Interviewer: How does a nanobody grip a site where greasy side chains lie among charged ones? It has to cover the first kind without leaving the second stranded away from water. Here the target is a nuclear transport factor 2 family protein.

Its sequence is: MNTPTDTLNRYFSLSNTAGQNGQDFTELIKLFASEATITSGRGETAKGIDGIQDFFRTFFARNTELHHVWNTRRVDSTQYAVDWAVAGRSAAGKVFAITGTDTATLNADNRITSLLVEVH

The starting nanobody is: QVQLQESGGGLVQAGGSLRLSCAASGRSLSNYPMGWYRQAPGKEREFVATILSKDVTKYADSVKGRFTISRDNAKNTVYLQMNSLKPEDTAVYYCAAEGEESYSLFFTEEDMAYWGQGTQVTVSS

The two are predicted to dock like this:
């Protein structure tokens, strides 16, 4: 039996490799509930498995190398927050280092139902 | 320094086709997201299509299956093939490119740093 923290740890670990590994991409998508949403701090939203697949295909096409570190914390009875940092390389070759905070809600099966991604 | 110039607009009958071109100058835009937006009179500008690469494209729902975005990196040019045109497609079409300094989770208008002057597409019934 996995915990919400196990799901989120796997999410960030797979985010490092899913752009170059089709099996890891499949496993990343499986972490989401069928009607899940990913939302940016500006309100852009990907919805459902098709929308989330499109989001990650685009994200990994734009960011060809990623290396995350993160800390997960419980916010309240239903929500978790993850403070993260990523070093990466864009498709245009730009090296970057960015921090952010994700806020996640998970269901009883420990799948993500909503993910808010706030880039700092 | 980067300049975008659209061409290929015009008047066409409903059901017809047009191909828009967007030539970029000043810098190669290979591997930068580029896209098309449109604005009809009295309406807000809306997203049409974005391309990063041959296999990484996104379309507005209203144009899926009818419009195809493509790019030719050797010519530094992006295209919009518009088929099965409807009167609702009448608008000024703008080419746009993301800035070099942006980091973004989504293809979004707010990250577009370079814009063309626009080309008119008019679809008659």
């Amino acid at each position: 039996m996995n915990t919400p923290t196990d799901t989120l740890n796997r999410y960030f670990s797979l985010s490092n490799t899913a752009g170059q590994n089709g099996q890891d991409f499949t496993e990343l998508i499986k972490l989401f509930a069928s009607e899940a949403t990913i939302t940016s701090g500006r309100g852009e939203t990907a919805k459902g498995i098709d929308g989330i697949q499109d989001f990650f295909r685009t994200f990994f096409a734009r960011n060809t190398e990623l290396h995350h570190v993160w800390n997960t914390r419980r916010v309240d009875s239903t929500q978790y927050a993850v403070d993260w940092a990523v070093a990466g390389r864009s498709a245009a070759g730009k090296v970057f280092a960015i921090t952010g905070t994700d806020t996640a809600t998970l269901n009883a099966d420990n799948r993500i139902t909503s993910l808010l991604v706030e880039v700092h | 320094q980067v300049q975008l110039q659209e061409s290929g607009g015009g008047l066409v009958q409903a059901g017809g086709s047009l191909r828009l071109s967007c030539a970029a100058s000043g810098r190669s835009l290979s591997n930068y997201p580029m896209g098309w937006y449109r604005q009809a009179p009295g309406k807000e500008r809306e997203f049409v299509a974005t391309i990063l690469s041959k296999d990484v494209t996104k379309y507005a729902d209203s144009v899926k299956g009818r419009f195809t975005i493509s790019r030719d990196n050797a010519k530094n040019t992006v295209y919009l093939q518009m088929n099965s045109l409807k009167p609702e497609d009448t608008a000024v079409y703008y080419c746009a490119a993301e800035g070099e300094e942006s980091y973004s989770l989504f293809f979004t208008e707010e990250d577009m740093a370079y814009w063309g002057q626009g080309t008119q597409v008019t679809v008659s019934s």

Designer: The site mixes helix, strands and loops, setting target F55, F59 and V119 alongside target R42, E44 and R62. Every structure and binding effect I describe is computed, not measured. Numbering runs sequentially along each chain, and residues are the binder's unless called the target's.

Interviewer: In CDR1, P33 only grazes target R62. Where does P33A stand relative to the starting design?

Designer: Behind it in predicted binding. Alanine still grazes that arginine, but the binder shifts, and N31, L105 and F106 lose contacts. Proline's rigid ring may help set the binder's position.

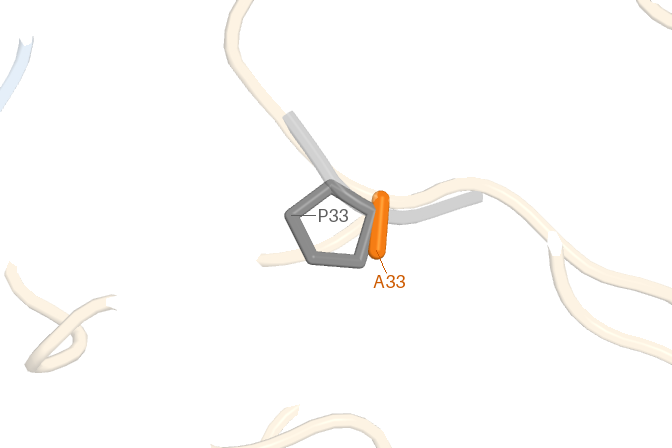
P33A, with the old binder laid onto the new pose, shows the old side chain gray and the new orange, while target residues, blue in close-ups, are too distant to appear. Here and below, any dashes link polar atoms that lie close in one sampled model; the text counts only contacts that most of the models share.

Interviewer: In CDR3, E98 forms a salt bridge with target R62, and E100 brushes target K94. Does E98Y+E100Q enhance binding?

Designer: No, predicted binding falls sharply. The variant cannot be placed reliably, so its contacts are unknown. Removing acids beside basic target residues is a plausible cause, though neither swap is isolated.

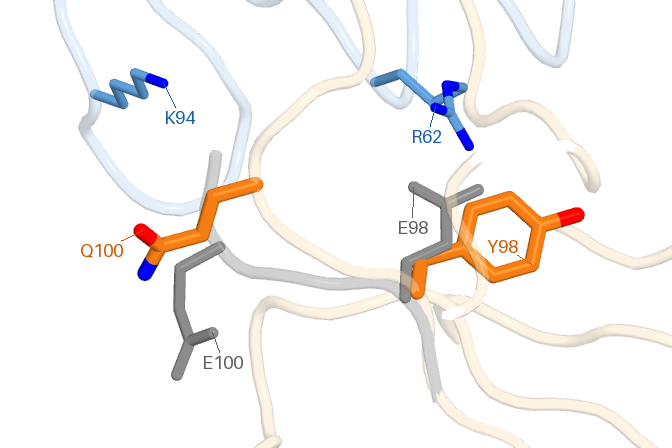
E98Y+E100Q is laid onto the earlier design's pose beside target R62 and K94.

Interviewer: Further along CDR3, F106 lies against target S40, E44, T45, A46 and F55, while E110 pairs with target R42. Would I regret ordering F106H+E110Q?

Designer: Probably, as modelled binding gets worse. The binder sits differently, with histidine hydrogen bonding to target T58 and the target F59 backbone, and Q110 holding no steady contact. The new bonds apparently cannot repay the lost packing and salt bridge.

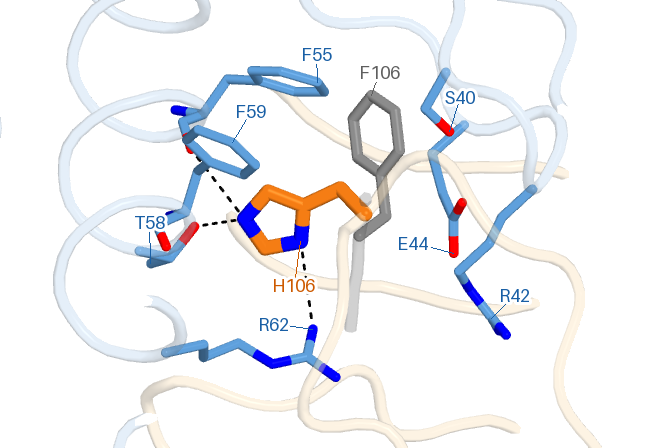
F106H is shown with target S40, R42, E44, F55, T58, F59 and R62.

Interviewer: F106N changes that same ring alone. How does it compare with the start?

Designer: It is predicted to be far behind. Asparagine just skims target E44, the pose shifts, and L105 leaves target S40. A small amide probably cannot cover the surface that the ring did.

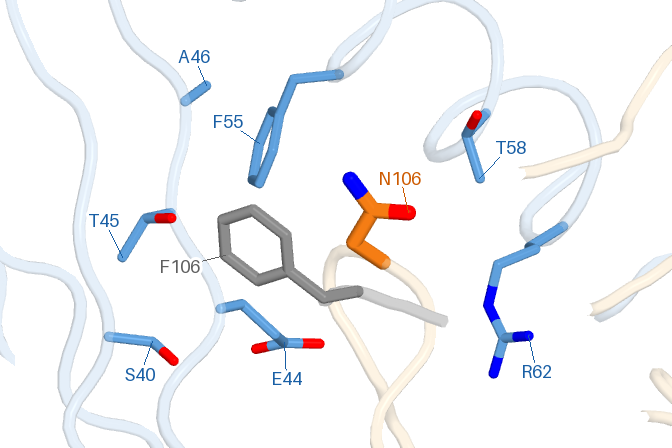
F106N appears among target S40, E44, T45, A46 and F55.

Interviewer: N31 rests on target A91 and A92, and L105 in CDR3 nestles among target S40, F55, F59, V117 and V119. Does N31D+L105D improve binding?

Designer: No, it reduces computed binding. D31 hardly reaches the alanines. D105 keeps only target F55 from that cluster, while its backbone bonds to target R62. Placing a charge in a greasy patch is probably costly, though N31D may contribute.

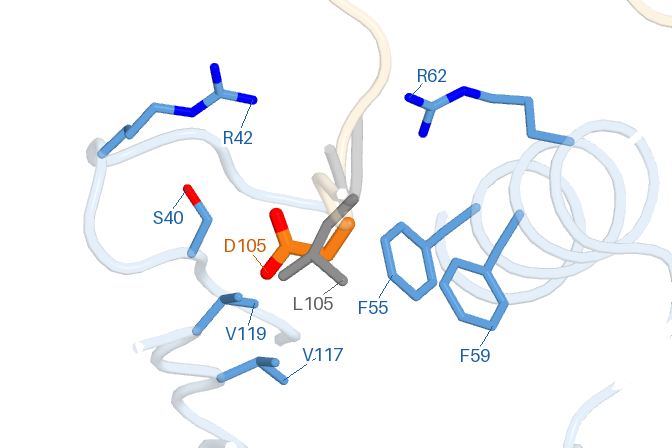
L105D is shown with target S40, F55, F59, R62, V117 and V119.

Interviewer: L52 in CDR2 leans on A61 and R62 of the target helix. Is L52Y a swap I'd regret?

Designer: No, predicted binding improves, making this the current lead. Tyrosine keeps both contacts and adds target T58, which V56 and F107 release. S53 and T57 gain hydrogen bonds, and binder K58 pairs with target D54. The larger ring probably covers the helix better.

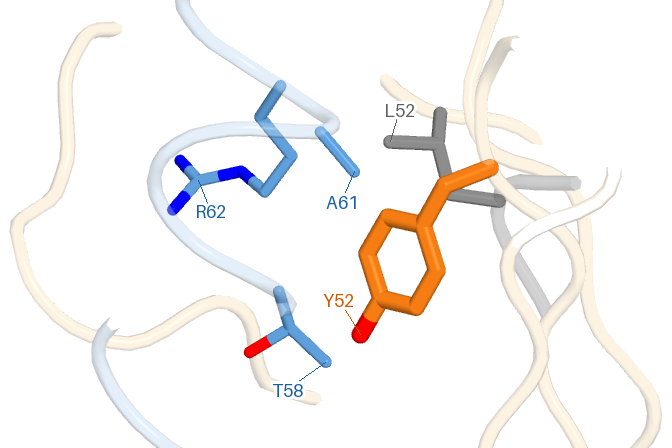
L52Y is shown beside target T58, A61 and R62.

Interviewer: S53 now hydrogen bonds to the backbone of target A61, and F107 in CDR3 lies against target R62. Where does S53A+F107A stand?

Designer: Ahead in the predictions, so both swaps carry forward. A53 lightly touches target A61 and A91, A107 still meets target R62, and D111 gains a salt bridge to that arginine. Some backbone hydrogen bonds disappear. Smaller side chains may let the loops resettle, but neither swap can take sole credit.

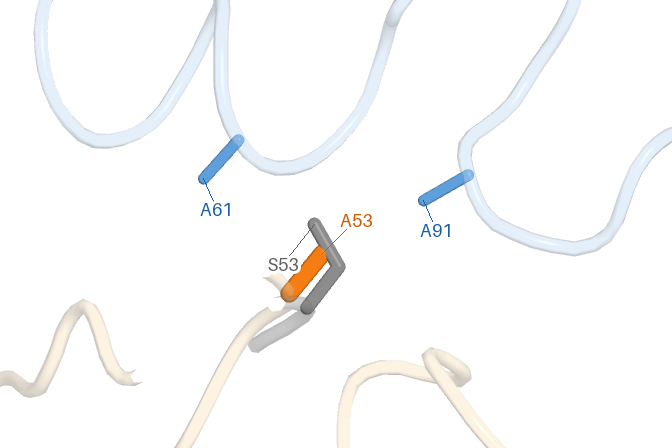
S53A appears with target A61 and A91.

Interviewer: A53S+F106N restores the serine at that lightly touching position and replaces the ring lying on the target strands and target F55. Does it enhance binding?

Designer: No, modelled binding drops steeply. S53 finds no steady partner, and N106 retains only target T45. Given the earlier result for F106N alone, the missing ring is the likelier cause.

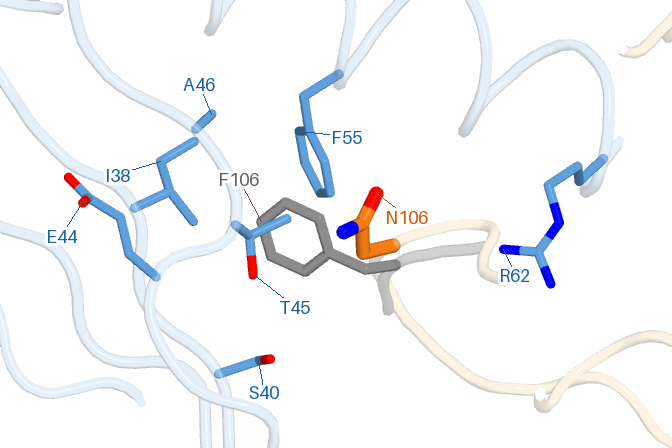
F106N is shown with target I38, S40, E44, T45, A46 and F55.

Interviewer: In CDR3, Y103 covers target F96, I98 and V119, and T108 touches target E44. Would I regret Y103N+T108V?

Designer: Probably, since predicted binding is far worse. N103 merely brushes target I98, V108 lies against target R42, and L105 loses target S40 and F55. Uncovering the hydrophobic strand surface seems the main cost, although valine also removes a hydroxyl near charged residues.

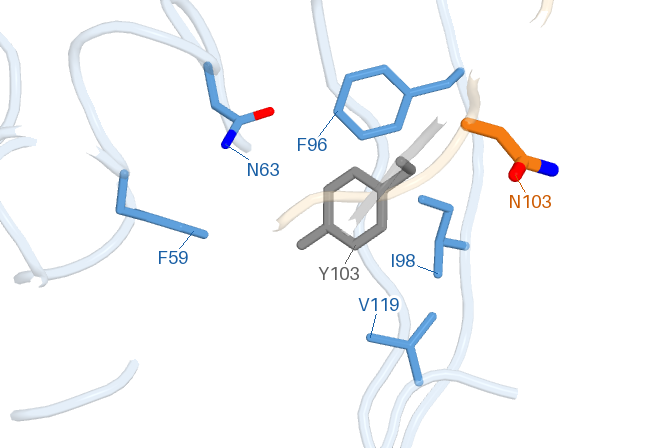
Y103N appears among target F59, N63, F96, I98 and V119.

Interviewer: Y52 spans target T58, A61 and R62, while A113 in CDR3 has no steady contact. Where does Y52F+A113D stand against the current lead?

Designer: About level in computed binding, so the lead stays. Phenylalanine keeps the same partners, D113 finds none, and E101 loses its salt bridge to target K94. This suggests that the ring at 52 matters more than its hydroxyl.

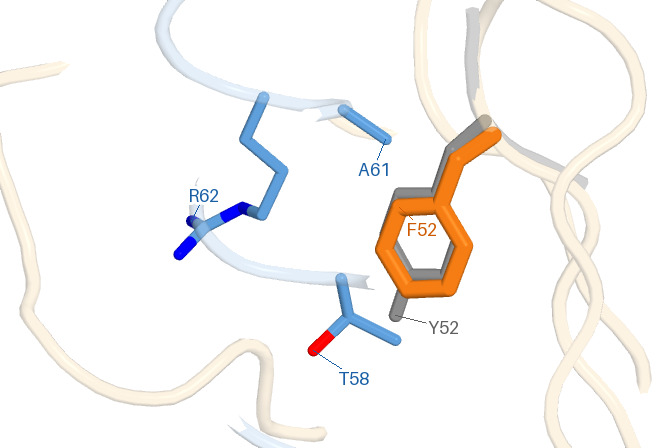
Y52F is shown beside target T58, A61 and R62.

Interviewer: K54 in CDR2 hydrogen bonds to the backbone of target G19. Does K54G strengthen binding?

Designer: No, predicted binding is essentially unaltered, and the swap is not kept. Glycine makes no lasting contact. The lysine's bond may be worth little because water can replace it.

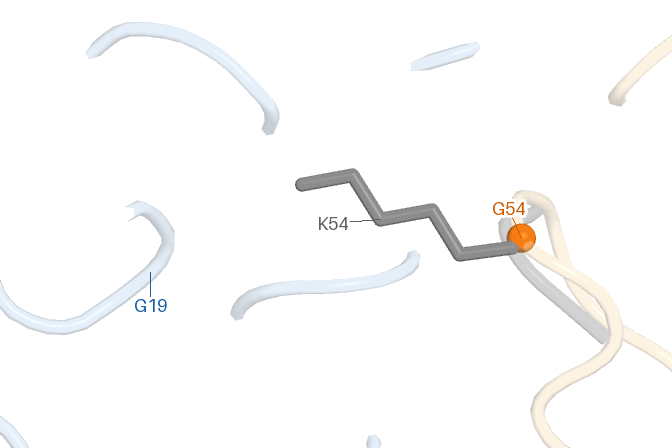
K54G appears with target G19.

Interviewer: Y52L+E101D changes the ring on the target helix and shortens the CDR3 acid paired with target K94. Would I regret that order?

Designer: Probably, because modelled binding weakens. Leucine reaches the same helix residues, while D101 scarcely meets the lysine. That bridge was lost earlier without evident cost, and tyrosine has already beaten leucine, so I suspect the missing ring.

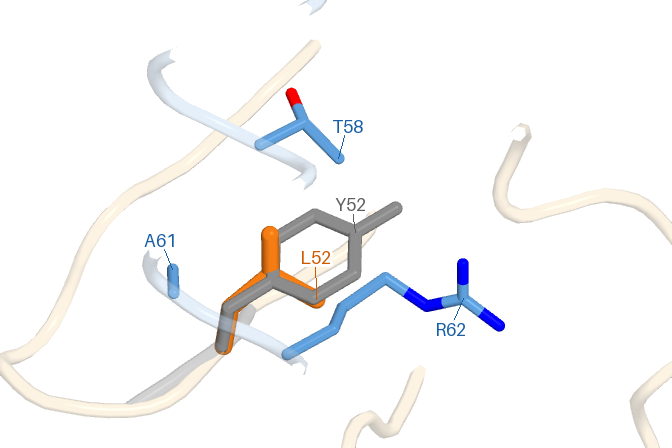
Y52L is shown beside target T58, A61 and R62.

Interviewer: The neighbours of F106 include the target's acidic E44 as well as its F55. Where does F106K stand?

Designer: Far behind the current lead, by prediction. Lysine makes only glancing contact with target E44, T45, F55 and R62, and forms no salt bridge. A flexible, charged chain seems a poor substitute for a flat hydrophobic face.

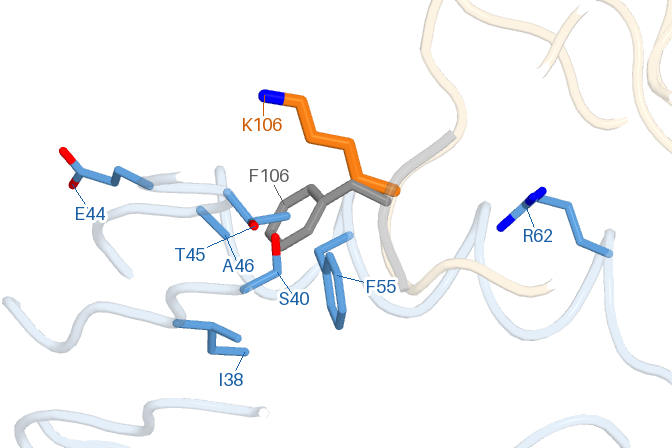
F106K appears among target S40, E44, T45, F55 and R62.

Interviewer: F106S puts a small hydroxyl side chain in place of that ring and its strand contacts. Does it enhance binding?

Designer: No, it greatly reduces predicted binding. Serine only skims target R42, E44 and R62, and new contacts from K58, S102 and S104 do not compensate. As with asparagine and lysine, lost aromatic packing is the likely reason.

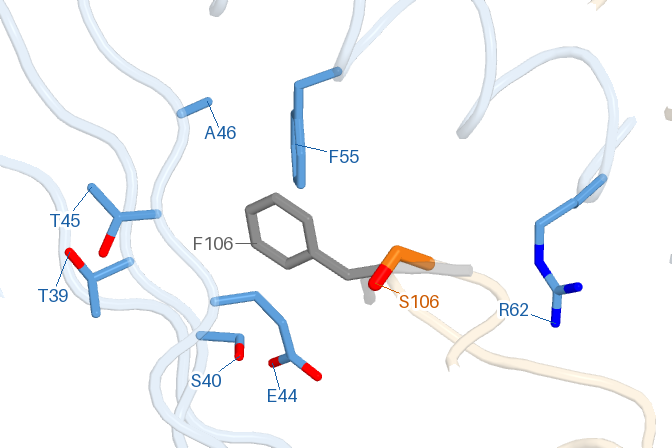
F106S is shown with target S40, E44, T45, A46, F55 and R62.

Interviewer: In CDR3, S104 hydrogen bonds to target R62 through both side chain and backbone, and D111 forms a salt bridge with it. Would I regret S104R+D111G?

Designer: Not really, as computed binding is about unchanged, though the lead stays. R104 keeps the backbone bond but sits near the like charge of target R42, and G111 has no steady partner. A new backbone bond from L105 to target R62 may offset the losses, but the contacts don't fully explain this tolerance.

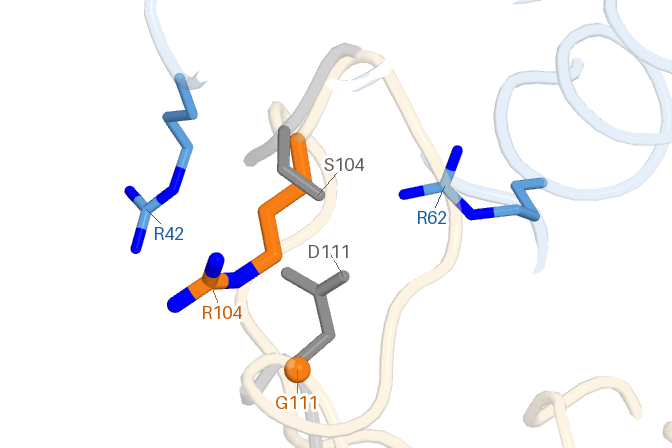
S104R+D111G appears with target R42 and R62.

Interviewer: A107 rests against target R62, and A113 still has no steady contact. Where does A107L+A113G stand?

Designer: Ahead in predicted binding, so it becomes the current lead. Leucine stays against that arginine, and glycine has no partner. The pose shifts, bringing P33 onto target R62 and both V56 and K58 onto target T58, while Y103 leaves target I98 and V119. Leucine's bulk or glycine's flexibility may reseat CDR3, but their effects are not separated.

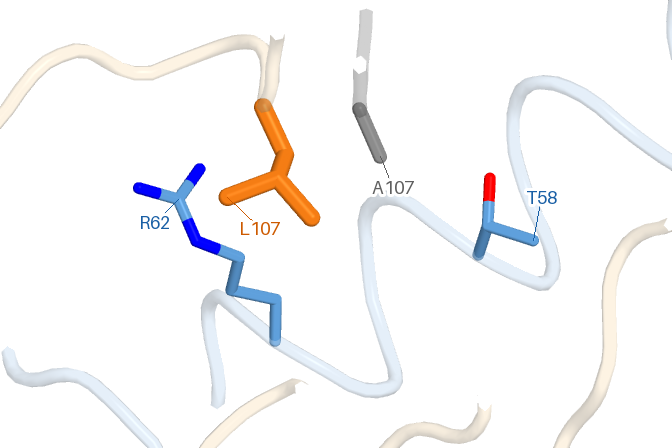
A107L is shown beside target T58 and R62.

Interviewer: Which design is best overall?

Designer: That one, which carries L52Y+S53A+F107L+A113G relative to the start. Its predicted binding is far better than the starting design's, and its interface is modelled with confidence.

Its sequence is: QVQLQESGGGLVQAGGSLRLSCAASGRSLSNYPMGWYRQAPGKEREFVATIYAKDVTKYADSVKGRFTISRDNAKNTVYLQMNSLKPEDTAVYYCAAEGEESYSLFLTEEDMGYWGQGTQVTVSS

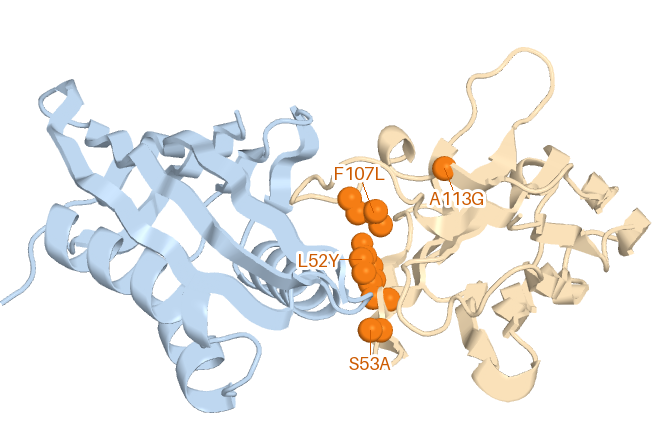
The final complex shows the target in pale blue and the binder in pale orange, with side chains that differ from the start as orange spheres.

Interviewer: So what does this target want from a binder?

Designer: The predictions favor large hydrophobic side chains in CDR3, most clearly phenylalanine at 106. In the final pose it covers target S40, F55, F59, V117 and V119, where L105 began. L105 now lies against target F59, W84, F96, I98 and V119, and Y103 meets target K94 and F96 while hydrogen bonding to target N63. The case for leucine at 105 and an aromatic at 103 rests on paired swaps.

They also favor an aromatic ring at 52 across the target helix, and close company for target R62: proline at 33, an acid at 98, leucine at 107 and backbone bonds from 104 and 105. Of those side chains, only the ones at 33 and 52 are supported by single swaps. Positions 54, 104, 111 and 113 appear more tolerant.

The predictions argue against polar or charged replacements at 106, and probably at 103 and 105, and against removing P33 or the acids at 98 and 100 together. On this site, new hydrogen bonds are not expected to make up for leaving the greasy surface uncovered.